Q: How does a small helical binder cover a site where greasy side chains sit beside acidic ones and exposed backbone? The target is an inhibitor I9 domain-containing protein from Marasmiineae.

Target: MASKYIVMFKDNVSEDQIKEYAAQVNSGGGEVTQIYGLIPGFAAKITDDQLQQFQSLQGDIVASIEPDQIVTTQ

Starting minibinder: SLVRRTVRKILAAMERGAEAGVTGLTAAKIAVREVEREGVDSELLKQAVRDMVKSVMADPSISAREVVRRNRERLRQVVAEYEAQQ

Folding the sequences together gives this model.
């Protein structure tokens, strides 16, 4: 089951790397809904496995991962 | 100006979200989306929105209403600064 999250990367992560992670999300059963241009991150529906992957990168290249649940229930 | 129009749209959309009970993160996303959609080339506006997002990530329980309250004046100052330079 995929759930909506916002993944934010650290400022030193390149736009190309962010696009590569977004493509992996799309190919791995998730769905990227928006890649942000202003800030280094994207919004996506991601699987539990993808969430664990991004959580393991938190503190390395991932700055924060937050659920996007309130927008989806409104 | 484009900056003024964009800020007006940001504040209106964020306030509508606050009335609907969205989170502070969702309010910050609204601001990001409006800047990107309008293609604004104001570094002051871009930095204000980046700072808004960073503050929300540091305080994930913040409400949309509080995000609007904390950021309204800075956004209006961005407009004033931009228009003073024209």
């Amino acid at each position: 089951m995929a759930s909506k999250y916002i993944v934010m990367f650290k400022d030193n992560v390149s736009e190309d790397q962010i696009k590569e992670y977004a493509a992996q999300v799309n190919s791995g059963g998730g769905e990227v809904t928006q890649i942000y241009g202003l800030i280094p991150g994207f919004a996506a529906k991601i699987t539990d496995d993808q969430l664990q992957q991004f959580q393991s990168l938190q503190g390395d290249i991932v700055a924060s991962i937050e659920p996007d649940q309130i927008v989806t229930t409104q | 100006s484009l900056v003024r129009r964009t800020v007006r749209k940001i504040l209106a959309a964020m306030e509508r979200g606050a009335e609907a009970g969205v989170t502070g993160l969702t309010a910050a996303k609204i601001a990001v989306r409006e800047v990107e959609r309008e293609g604004v080339d104001s570094e002051l506006l871009k930095q204000a929105v980046r700072d808004m997002v960073k503050s929300v990530m540091a305080d994930p329980s913040i409400s949309a209403r509080e995000v609007v309250r904390r950021n309204r004046e800075r956004l209006r100052q961005v407009v004033a600064e931009y228009e003073a330079q024209q």

A: The site spans strands and loops, where burying nonpolar surface must be balanced against taking water from polar groups. Each effect described here, like each structure, is computed rather than measured. Every trial makes one swap in the parent, the best binder so far.

Q: Binder T26, in helix 2, rests against target V71. What does T26N do?

A: It brings a large predicted gain and is kept. The binder shifts, and N26 hydrogen-bonds to target E66 and Q69 and the backbone of P67 and Q69. Binder T23 also bonds to E66. The amide, both donor and acceptor, probably suits this polar patch.

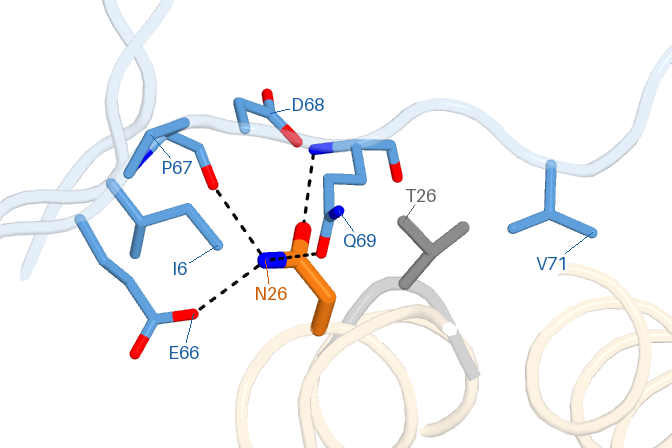
T26N near target E66, P67, Q69 and V71, with the old side chain gray, the new one orange and target residues blue. These views use one predicted model apiece and draw its polar contacts as dashes; the text counts only contacts that most of the models share.

Q: Binder A20, in helix 1, has no steady contact. How about A20R?

A: Computed binding goes up, and R20 joins the parent. It grazes target I70 and V71, while binder E34 meets target T73. These light contacts do not clearly explain the gain.

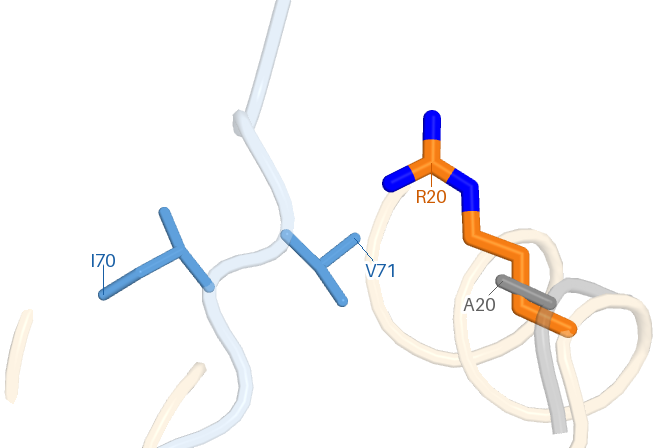
A20R beside target I70 and V71.

Q: Binder L25, in helix 2, lies against target M8 and E66. And L25K?

A: The calculation strongly disfavors it and cannot place the binder reliably. Burying a charge beside methionine likely costs more than the nearby glutamate repays.

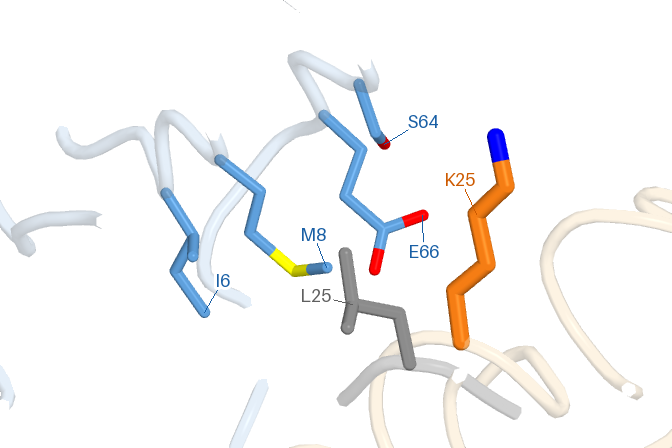
L25K with target I6, M8, S64 and E66.

Q: Binder R16, in helix 1, hydrogen-bonds to the backbone of target T72. What follows from R16P?

A: A large predicted loss. Proline only brushes T72, and binder E34 lets go of target T73. Proline cannot donate that hydrogen bond and may also distort the helix.

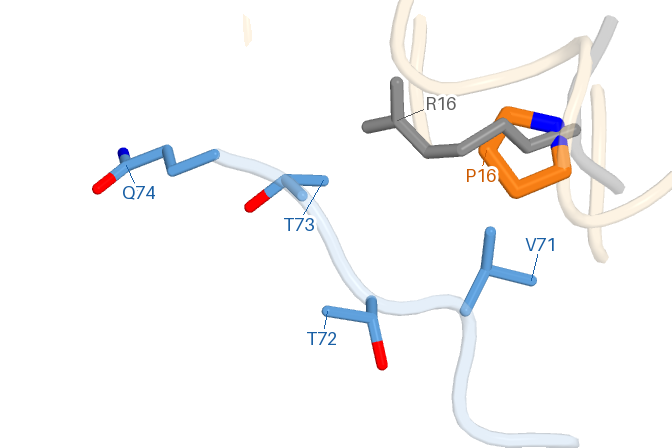
R16P alongside target V71 through Q74.

Q: In the same helix, binder A13 touches target T73. What about A13R?

A: It is expected to hurt badly. Arginine finds no steady partner, and binder R16 and K29 lose their bonds to the target backbone. The long side chain may not fit where alanine does.

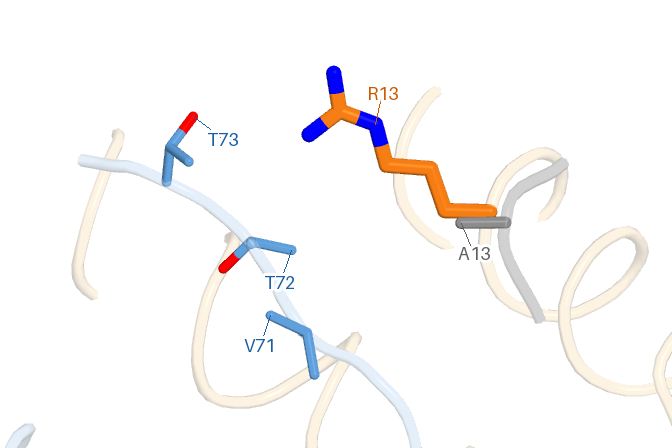
A13R near target V71, T72 and T73.

Q: Binder V22, in a loop, leans on target Q69. How does V22Y fare?

A: Computed binding drops sharply, and no dependable arrangement emerges. The ring may be too bulky here, though there are no contacts to confirm it.

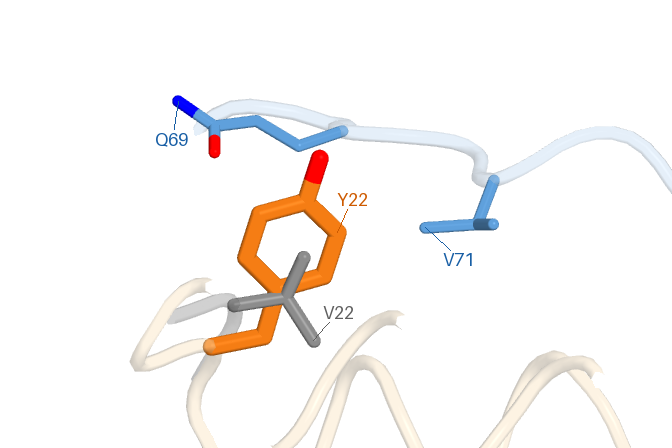
V22Y with target Q69 and V71.

Q: Binder N26 bonds to target E66, P67 and Q69. What does N26T do in this parent?

A: This variant is predicted to bind far more weakly, with its placement uncertain. That agrees with the first trial: threonine apparently cannot reproduce the amide's hydrogen bonds.

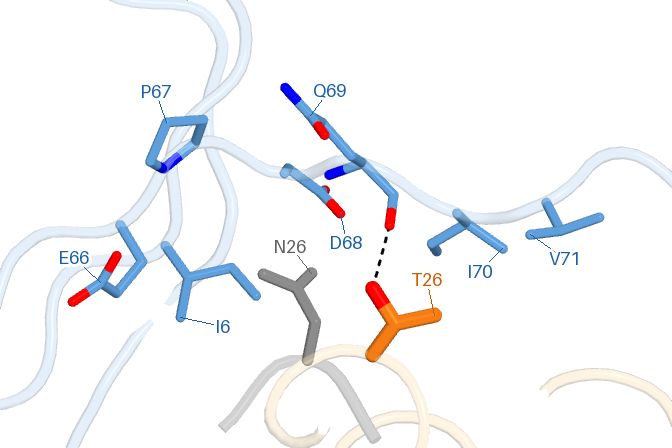
N26T among target E66, P67, D68 and Q69.

Q: Binder R33, in helix 2, lightly touches target Q34 and I70. And R33K?

A: The prediction is essentially unchanged, so the parent keeps R33. Lysine skims target Q34 and Y36. Either long, positive side chain seems adequate for such loose contact.

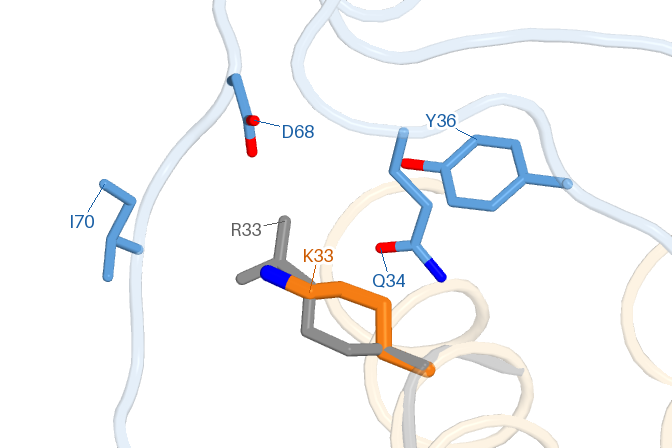
R33K near target Q34, Y36, D68 and I70.

Q: Binder loop residue T23 touches and hydrogen-bonds to target E66, while its backbone bonds to target Q69. What happens with T23N?

A: It is heavily disfavored by the calculation. The backbone bond survives, but binder positions 23 and 26 both lose their bonds to E66. Threonine's hydroxyl probably helps organize that shared network.

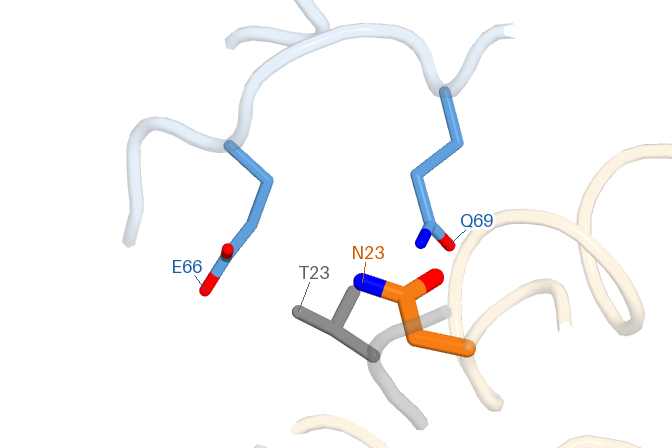
T23N beside target E66 and Q69.

Q: Binder G17, in helix 1, just reaches target V71. What of G17M?

A: The predicted loss is large. Methionine contacts target I70, but binder R16 loses its bond to target T72, and binder N26 its bond to target E66. The added bulk may push these partners apart.

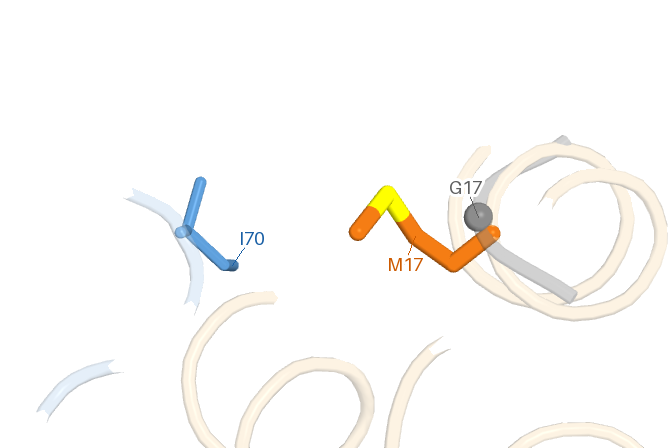
G17M near target I70, with the old binder superimposed on the new pose.

Q: Binder R65, in helix 4, makes no lasting target contact. Does R65S matter?

A: Computed binding stays about level, and the parent stands. Serine makes no steady contact either, presumably because the position lies away from the interface.

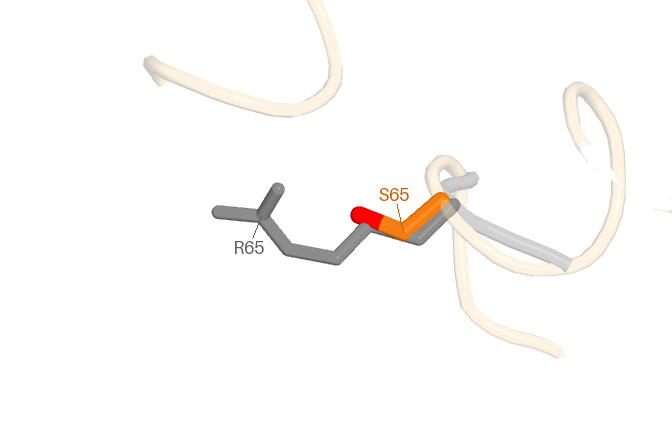
R65S, with no target residue near enough to draw.

Q: Binder V53, in helix 3, sits against target I39. How does V53R do?

A: Much weaker binding is predicted, without a trustworthy docked position. A large, charged group is probably a poor match for this nonpolar contact.

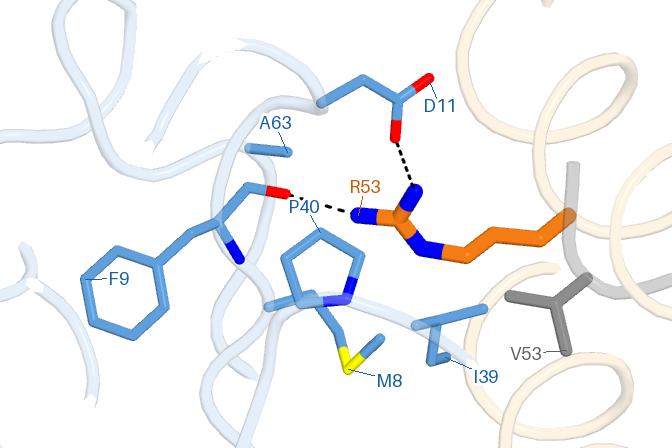
V53R with target M8, D11, I39 and A63.

Q: Back at binder G17, with its faint contact to target V71, what about G17N?

A: It is expected to hurt, though less than methionine. Asparagine meets target I70, and binder R20 and T23 gain bonds to target Q69, but binder R16 and K29 lose theirs to the target backbone. Both swaps suggest there is little room for a side chain.

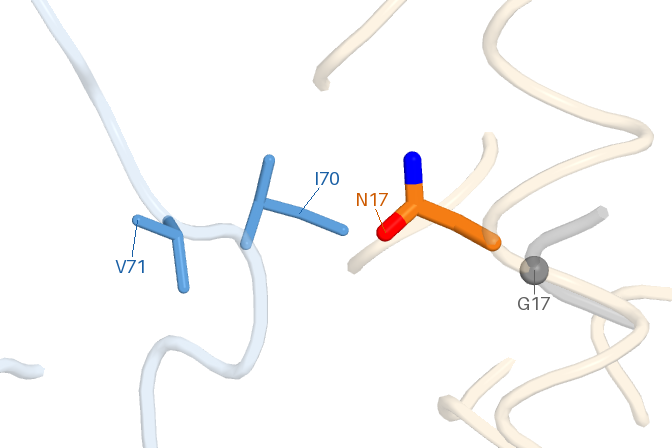
G17N beside target I70 and V71.

Q: Binder V35, in helix 2, contacts target L38. And V35E?

A: Computed binding falls steeply, leaving the complex poorly defined. Leucine offers a carboxylate nothing to replace lost water, which likely explains the penalty.

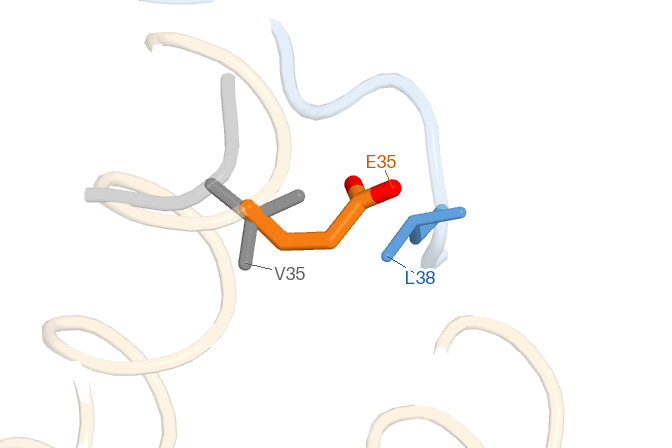
V35E next to target L38.

Q: Binder K29, also in helix 2, touches target I6, forms a salt bridge with D68 and bonds to the backbone of Q69. What does K29I do?

A: It is predicted to bind more tightly and becomes the parent. Isoleucine gives up the polar links and nestles among target I6, Y36 and I70. Binder I30 moves from target V71 to I70, and binder R33 bonds to target Y36, although binder R16 and E34 lose hydrogen bonds. Covering this nonpolar patch seems to outweigh those losses.

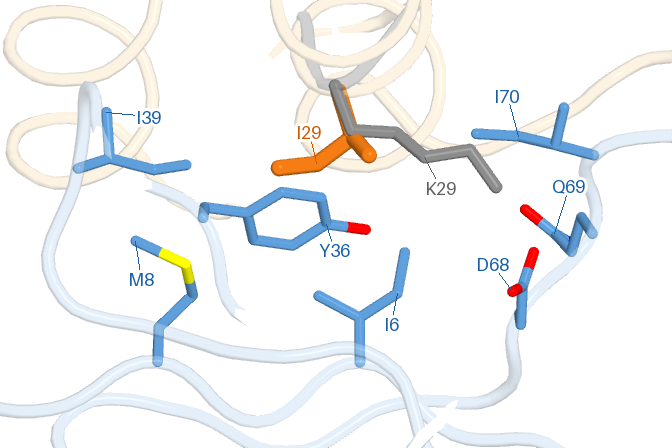
K29I among target I6, Y36, D68, Q69 and I70.

Q: With binder I29 against target I6, Y36 and I70, what comes of I29V?

A: The calculation shows no clear preference, so I29 stays. Valine reaches the same residues, suggesting that either branched nonpolar side chain serves.

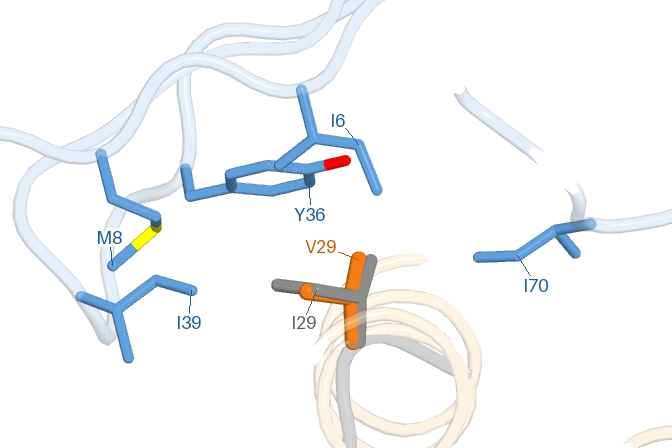
I29V with target I6, Y36 and I70.

Q: Which design comes out best overall?

A: The one carrying T26N, A20R and K29I. It shows a large predicted gain over the start, and its interface is modelled with confidence.

Final minibinder: SLVRRTVRKILAAMERGAERGVTGLNAAIIAVREVEREGVDSELLKQAVRDMVKSVMADPSISAREVVRRNRERLRQVVAEYEAQQ

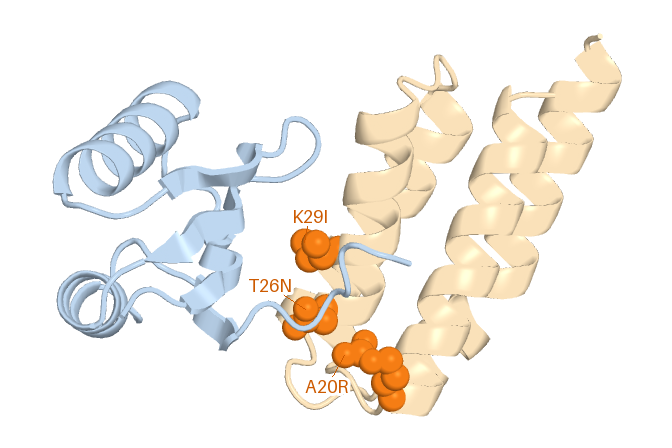
The final complex, with the target pale blue, the binder pale orange and the side chains from A20R, T26N and K29I as orange spheres.

Q: So what does this target want from a binder?

A: The predictions favor a precise polar anchor beside a nonpolar face. Binder T23 and N26 supply the anchor, a hydroxyl and an amide sharing target E66, with further bonds to target P67 and Q69. On the nonpolar face, binder L25 meets target M8, isoleucine or valine at 29 covers target I6, Y36 and I70, and binder V35 and V53 meet target L38 and I39. Binder V32, E36 and M57 also line the modelled interface but are untested. Arginine is favored over alanine at binder position 20, where it bonds to the backbone of target Q69 in the final model.

The predictions disfavor the charges tried at binder positions 25, 35 and 53, extra bulk at 13, 17 and 22, and proline at 16. Added contact is not expected to help when it disrupts the hydrogen bonds around target E66.